A binder for this site on a DUF1636 domain-containing protein from Rhodobacterales had to satisfy mixed chemistry. Aromatic and aliphatic side chains, which favor burial, lay among acidic and basic groups and backbone atoms that need polar partners.

Target sequence: MTNTPELRLLVCSTCRRECGSALEEAARVQVALAAAGIMAQVGEFACFGGCETPISIAVQAEGRASYVFSDLPPDWPEGDIAAFCRLYLDTPAGWIEDARPAGEIRFHLRARVPSLTKCD

Starting sequence of the 84-residue minibinder: SSRREIMQDFFNFMVQLARKAFRKGIELELDPAFVYVDLQEDPDDEEIKEKFVEAGREIYEKYGKYASEEEKEKFKRLMEAFLN

Predicted starting complex, target first:
């Protein structure tokens, strides 16, 4: 049995931060995802193209929509992201229409992109 | 030129207020950022436009008593510009 992730979460490594780092943020969210029972690959990614609205993160999975959140403070609530990720995995095609369970993070959505392999 | 800029300005201000409301413990039922993503994809859809307006009105109704006079005036101007 392999450690096949259910989703990938990317933290922007080049976003300007008043304090902290992408590495610290990735570590916090990895713990939160594990506590929520989610097998995630958490990594860093250079430049989401959101230089005017740092900090950015992205959530994606095969066969599911991709989400980009932006304008996150350095202490962005990793617990809300974990709640979002649970909702994301429980929702068909990852297409969330009611994100209230994700708390404040829902007010940071920048983009929602359908899966490239979406069945037609 | 001006329609998309009006939409973006109203949206940017709306989410700023939504975050302030949320931090004060105010429950918001509508997700302005999620509605806005739909609106960007289909700017002429009247149902999506109505939901966007509803999200703004919810924020104003619930957060307005905490908002400065400048914030309230800015909200009214941006809503009016969006509706016209």
């Amino acid at each position: 049995m392999t450690n096949t992730p259910e989703l990938r979460l990317l933290v922007c490594s080049t976003c300007r931060r008043e304090c902290g780092s992408a590495l610290e943020e990735a570590a916090r969210v990895q713990v939160a995802l594990a506590a929520a029972g989610i097998m995630a690959q958490v990594g860093e990614f250079a430049c989401f193209g959101g230089c005017e609205t740092p900090i950015s993160i992205a959530v994606q999975a095969e066969g599911r929509a991709s989400y980009v959140f932006s304008d996150l403070p350095p202490d962005w609530p990793e617990g809300d992201i974990a709640a979002f990720c649970r909702l994301y995995l429980d929702t068909p095609a990852g297409w969330i229409e009611d994100a209230r369970p994700a708390g404040e993070i829902r007010f940071h959505l920048r983009a929602r992109v359908p899966s490239l392999t979406k069945c037609d | 030129s001006s329609r998309r800029e009006i939409m973006q300005d109203f949206f940017n201000f709306m989410v700023q207020l939504a975050r302030k409301a949320f931090r004060k413990g105010i429950e918001l039922e509508l997700d302005p950022a999620f509605v806005y993503v739909d609106l960007q994809e289909d700017p002429d859809d009247e149902e999506i436009k109505e939901k966007f307006v509803e999200a703004g009105r919810e924020i104003y109704e619930k957060y307005g008593k905490y908002a400065s006079e400048e914030e309230k005036e800015k909200f009214k101007r941006l809503m009016e510009a969006f509706l016209n």

The binder met the target through its first two helices and the connecting loop, facing mainly the target stretch from G103 to R112 and nearby D71. All outcomes were predicted from computed models of the complex, and neither structures nor binding were measured. Each variant was compared with the parent sequence, meaning the best design up to that point.

## Variant 1: R19N and A33S

R19N with A33S was predicted to be a heavy loss for binding. Binder R19, in helix 1, had formed a salt bridge with target D71, touched H108 and hydrogen-bonded to the F107 backbone. Binder A33, in helix 2, had rested against target F107 and L109. The variant could not be placed reliably. Asparagine lacks arginine's reach and charge, and serine brings a hydroxyl to a nonpolar contact, so either could have been responsible.

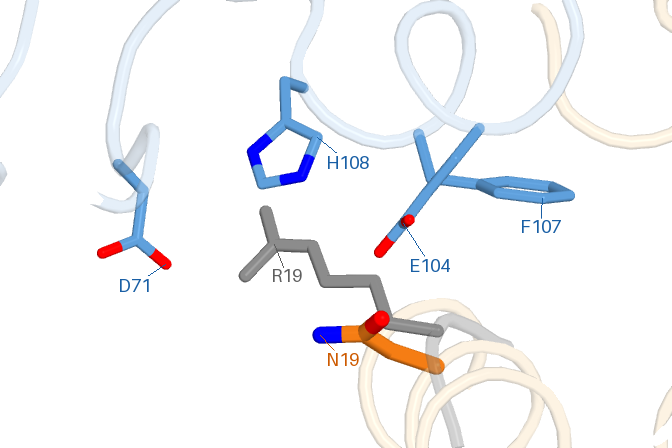
R19N overlaid on the parent pose near target D71, E104, F107 and H108, with the old side chain gray, the new one orange and target residues blue. Each close-up shows one of several predicted models, with close polar atoms joined by dashes; only those that persist from model to model count as bonds in the text.

## Variant 2: F10L

The F10L variant was predicted to bind much more loosely than the parent sequence. Neither side chain at this helix 1 position made steady contact with the target. Binder R19, however, exchanged its hydrogen bond to the target F107 backbone for simple contact with that residue. The smaller leucine may have altered the binder's internal packing and shifted the helix.

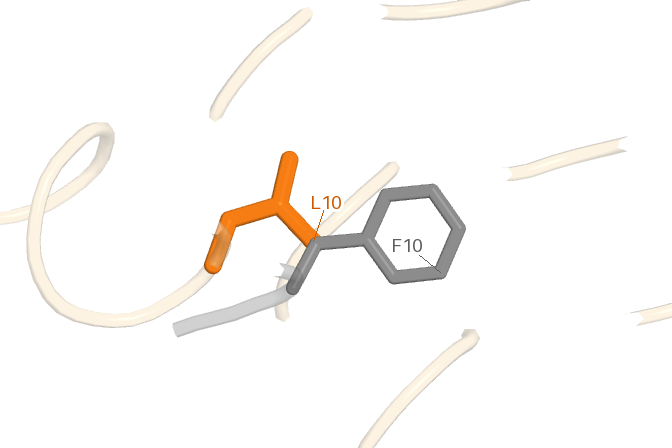
F10L, with no target residue close enough to be drawn.

## Variant 3: F34L

Introduced into the parent sequence, F34L greatly loosened predicted binding. The ring of binder F34, in helix 2, had lain among target Y67, I96, A99, R106 and L109, and with leucine no dependable complex emerged. Because leucine is also hydrophobic, the loss suggested that this patch needed the size or flat shape of the ring as well.

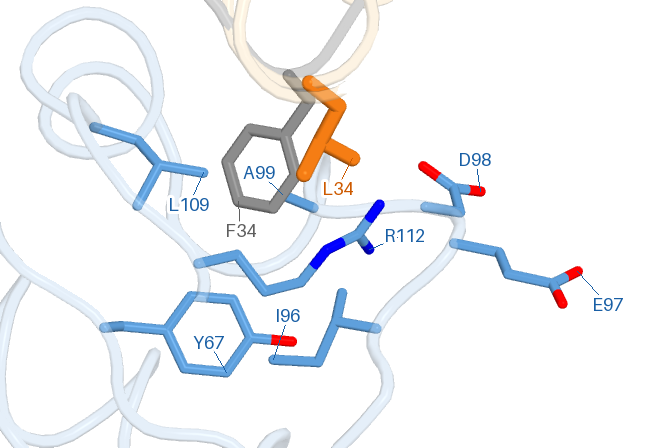
F34L among target residues including Y67, I96, A99 and L109.

## Variant 4: F22H and D31N

With F22H and D31N installed, the design was predicted to be a superior binder. In helix 1, binder F22 had contacted target G103, E104 and F107. Histidine gave up F107 but kept the others and added a hydrogen bond to the E104 backbone. In the loop, binder D31 had only leaned against target R106, whereas asparagine also hydrogen-bonded to its backbone and reached F107. Elsewhere, binder R19 gained contact with target E104, and binder A33 lost L109.

Both new side chains can donate hydrogen bonds, which plausibly suited the available target backbone, although their contributions were not separated. Both were carried forward.

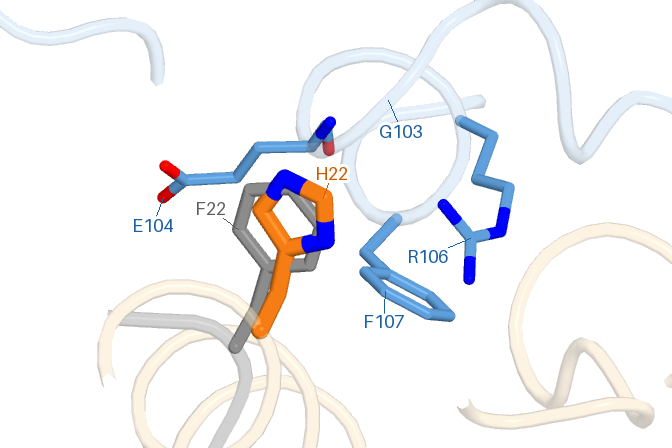
F22H beside target G103, E104, R106 and F107.

## Variant 5: Q8R and I48L

The binder carrying Q8R and I48L fell far short of the parent sequence in predicted binding. Binder Q8, in helix 1, had no steady target contact, while arginine formed a salt bridge with target E52. Position 48, in helix 3, stayed off the interface. Binder V15 and H22 gained contact with target F107, and A33 regained L109. However, binder R19 lost contact with target E104, and R19 and H22 lost their hydrogen bonds to the target backbone. The new contacts apparently did not compensate.

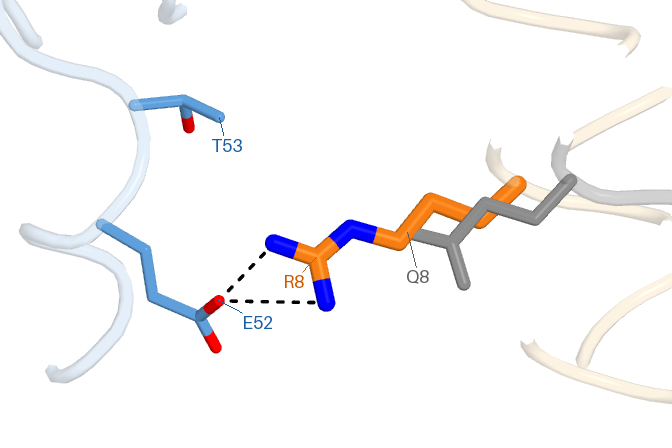
Q8R near target E52 and T53.

## Variant 6: A18E and H22N

The variant combining A18E and H22N, set against the parent sequence, was a far weaker binder in the models and had no reliable placement. Binder A18, in helix 1, had sat against target F107, where a larger, charged glutamate would probably fit poorly. Asparagine at binder position 22 could still donate a hydrogen bond but lacked the ring that had met target G103 and E104. Neither effect was isolated.

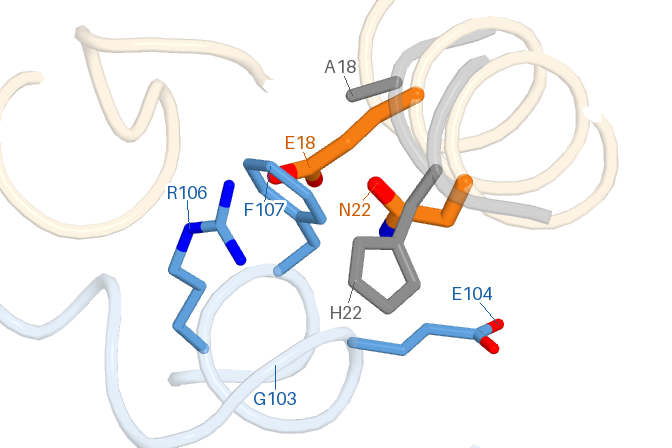
H22N and A18E overlaid on the parent pose near target G103, E104, R106 and F107.

## Variant 7: H22Y and N31L

H22Y with N31L amounted to a large predicted setback, leaving the binding geometry uncertain. Binder H22 and N31 had hydrogen-bonded to the backbone of target E104 and R106, respectively. Leucine has no side-chain donor, and tyrosine holds its donor farther out than histidine does. Since phenylalanine had been accommodated at position 22, a large ring alone was an incomplete explanation.

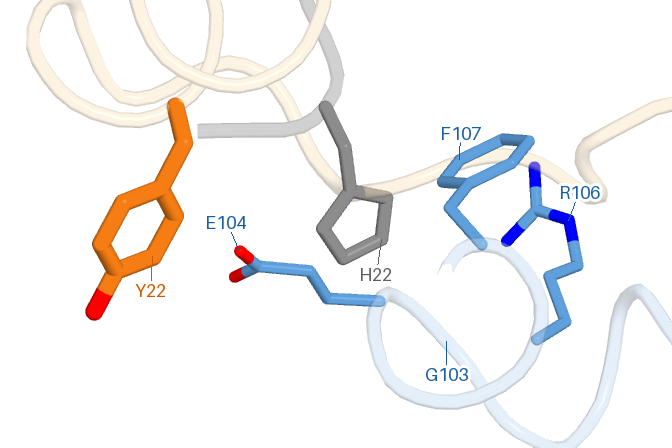
H22Y overlaid on the parent pose beside target G103, E104, R106 and F107.

## Variant 8: E27Q and V37N

For E27Q with V37N, the models indicated much looser binding and gave no trustworthy complex. Binder E27, in the loop, had only grazed target R100, while binder V37, in helix 2, had made a nonpolar contact with target L109. A polar amide against that leucine was a plausible cost, but so was removing the negative charge near R100.

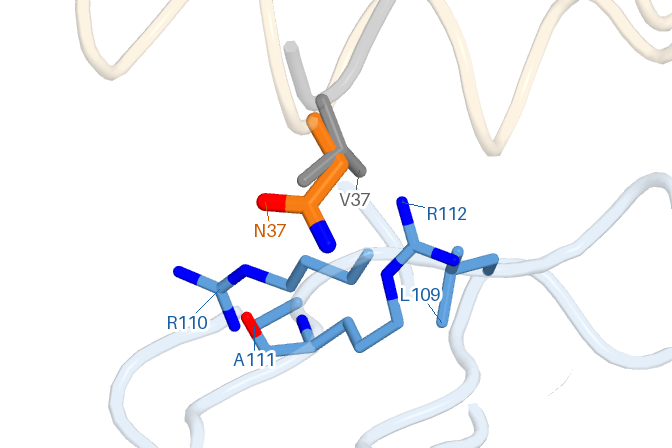
V37N near target L109, R110, A111 and R112.

## Variant 9: R19I and F34L

Built into the parent sequence, R19I and F34L sharply weakened predicted binding, and no pose was well supported. Binder R19 had paired with target D71, lain along E104, F107 and H108, and hydrogen-bonded to H108 and the F107 backbone. Isoleucine could supply none of the polar interactions. Binder F34 had contacted target A99, R106 and L109, and since F34L had already been costly alone, the effect of R19I remained unresolved.

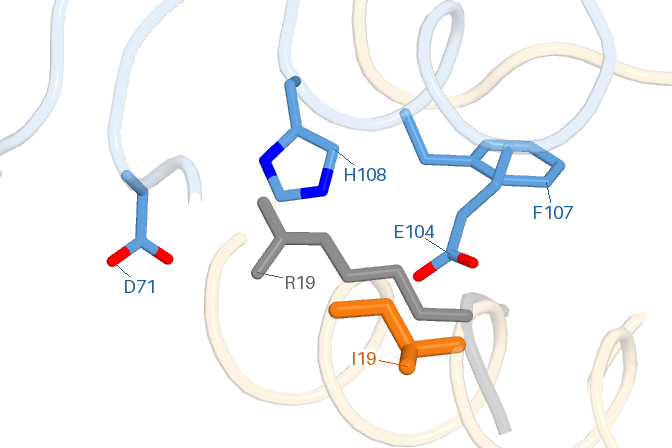
R19I overlaid on the parent pose near target D71, E104, F107 and H108.

## Variant 10: E29R and P32E

With E29R and P32E in place, the design was expected to be a markedly inferior binder and did not settle into a credible complex. Binder E29, in the loop, had brushed target R100, so arginine may have introduced repulsion. Binder P32, early in helix 2, had rested on target F107. Glutamate replaced that rigid, nonpolar ring with a flexible acid, which could also explain the loss.

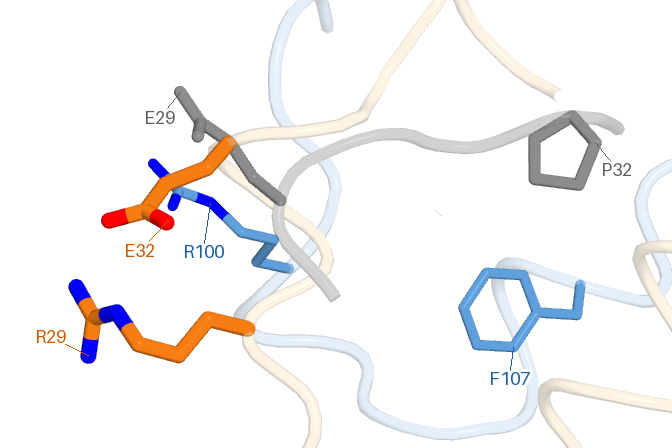
P32E and E29R overlaid on the parent pose near target F107 and R100.

## Variant 11: A18W and V37D

The binder bearing A18W and V37D badly underperformed the parent sequence in the predictions, with no dependable pose. Tryptophan probably crowded the space where the methyl group of binder A18 had met target F107. Aspartate put a charge where binder V37 had touched target L109. Either mismatch could have sufficed.

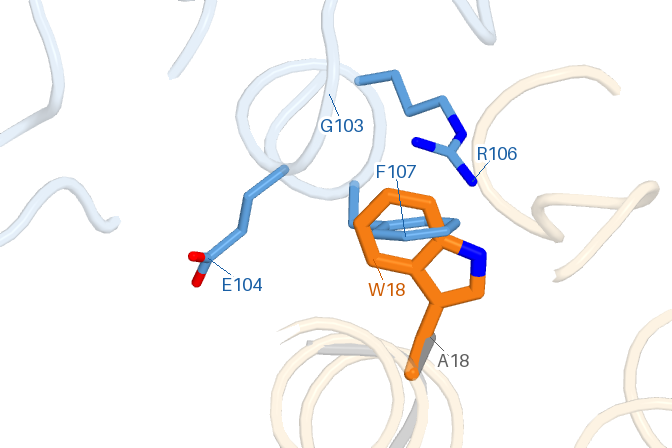
A18W overlaid on the parent pose beside target G103, E104, R106 and F107.

## Variant 12: R19S

Relative to the parent sequence, the R19S variant was predicted to be a much weaker binder, and its position on the target was unresolved. Serine is uncharged and too short to reproduce the salt bridge to target D71 or the contacts along E104, F107 and H108. This substitution isolated the importance of binder R19, consistent with the earlier variants containing asparagine or isoleucine there.

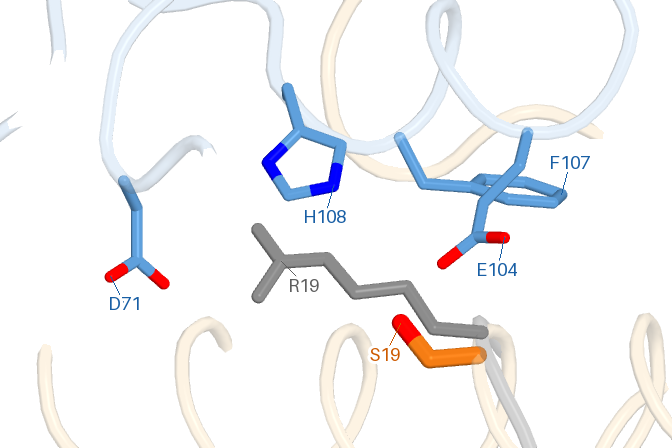
R19S overlaid on the parent pose near target D71, E104, F107 and H108.

## Variant 13: E27H

E27H counted as a large loss in predicted binding and yielded no convincing complex. Binder E27 had made only marginal contact with target R100, which did not explain an effect of this size. The acid may have provided longer-range attraction or supported the shape of the loop.

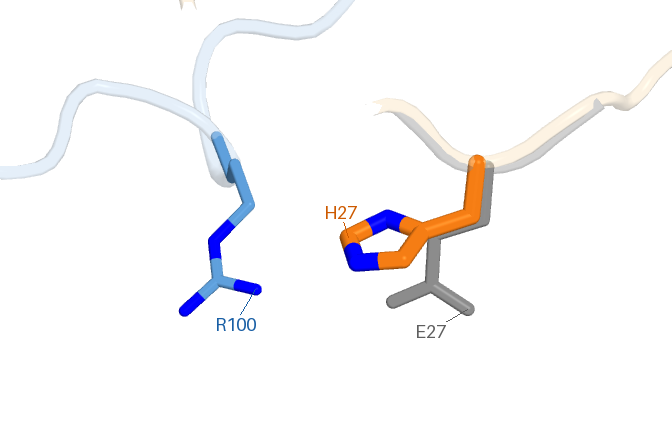
E27H overlaid on the parent pose near target R100.

## Variant 14: V35I and D45S

V35I with D45S was computed to bind more tightly than the parent sequence. Neither binder position 35, in helix 2, nor position 45, in the following loop, had a steady target contact before or after, so the contacts did not explain the gain. Fuller packing by isoleucine or one less charge in an acidic loop may have helped the fold. Both substitutions were retained.

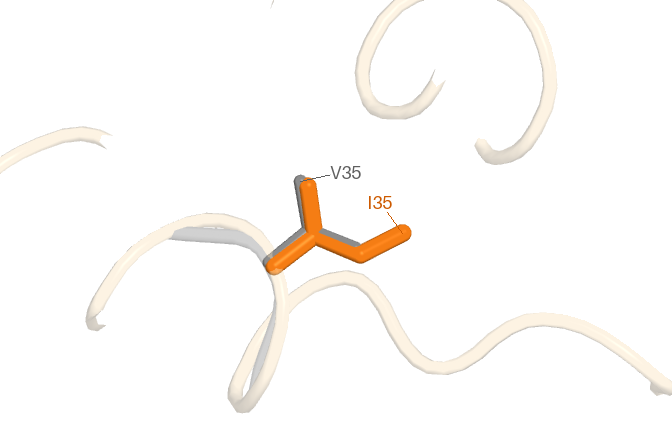
V35I, with no target residue close enough to be drawn.

## Variant 15: F11H

Added to the parent sequence, F11H tightened predicted binding and was carried forward. Neither phenylalanine nor histidine at this helix 1 position contacted the target steadily. The more polar ring may have suited its surroundings on the binder better, but the contacts offered no explanation.

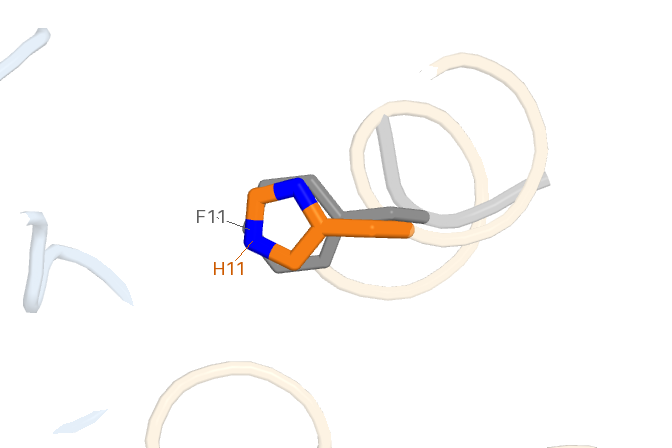
F11H, with no target residue close enough to be drawn.

## Variant 16: P32I and F34E

With P32I and F34E installed, the design was predicted to be a far poorer binder and lacked a reliable pose. Isoleucine stayed nonpolar where binder P32 had met target F107, but lost proline's backbone constraint. Glutamate removed the ring that binder F34 had set against target A99, R106 and L109. Given the F34L result, this was a likely cause, although P32I was not tested alone.

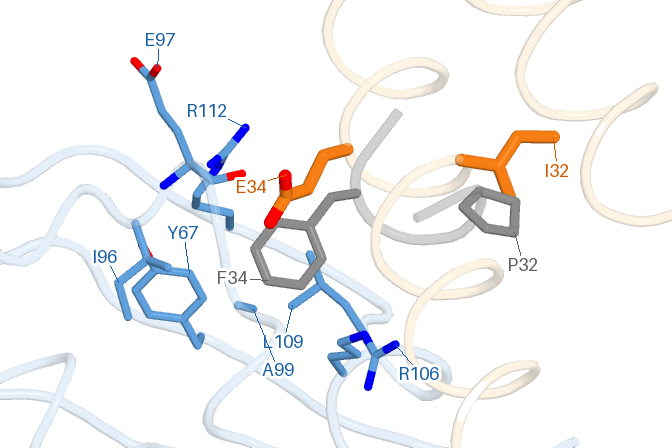
F34E and P32I overlaid on the parent pose near target residues including Y67, I96, A99, R106 and L109.

## Final design and site preferences

The best design was variant 15, which carried F11H, F22H, D31N, V35I and D45S. It was predicted to bind far better than the starting design, with a confidently modelled interface.

Final sequence: SSRREIMQDFHNFMVQLARKAHRKGIELELNPAFIYVDLQEDPDSEEIKEKFVEAGREIYEKYGKYASEEEKEKFKRLMEAFLN

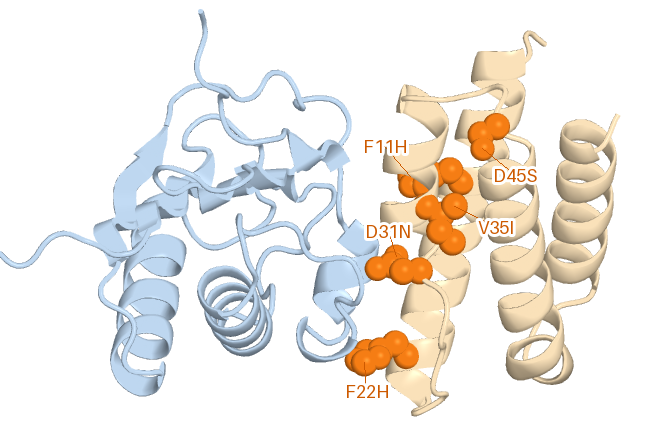
The final complex, with the target pale blue, the binder pale orange and side chains that differ from the start as orange spheres.

The predictions favored a close nonpolar fit around target F107 and L109, supplied by binder A18, L28, P32, A33, F34 and V37. Single substitutions gave the clearest support to the aromatic ring at binder position 34 and to the long, basic arginine at position 19, which reached target D71. Hydrogen-bond donors at binder positions 22 and 31, histidine and asparagine, were favored as a pair against the backbone of target E104 and R106. The binder L28 backbone also bonded to R106, and salt bridges joined binder R23 to target E104 and binder D38 to target R112, although these were never varied.

The models disfavored shortening binder R19, removing the F34 ring, and replacing E27 with histidine or F10 with leucine. On evidence from paired substitutions only, they also argued against bulk at position 18, polar or charged groups at 18, 32, 33 and 37, and new peripheral contacts gained at the expense of hydrogen bonds to the target backbone.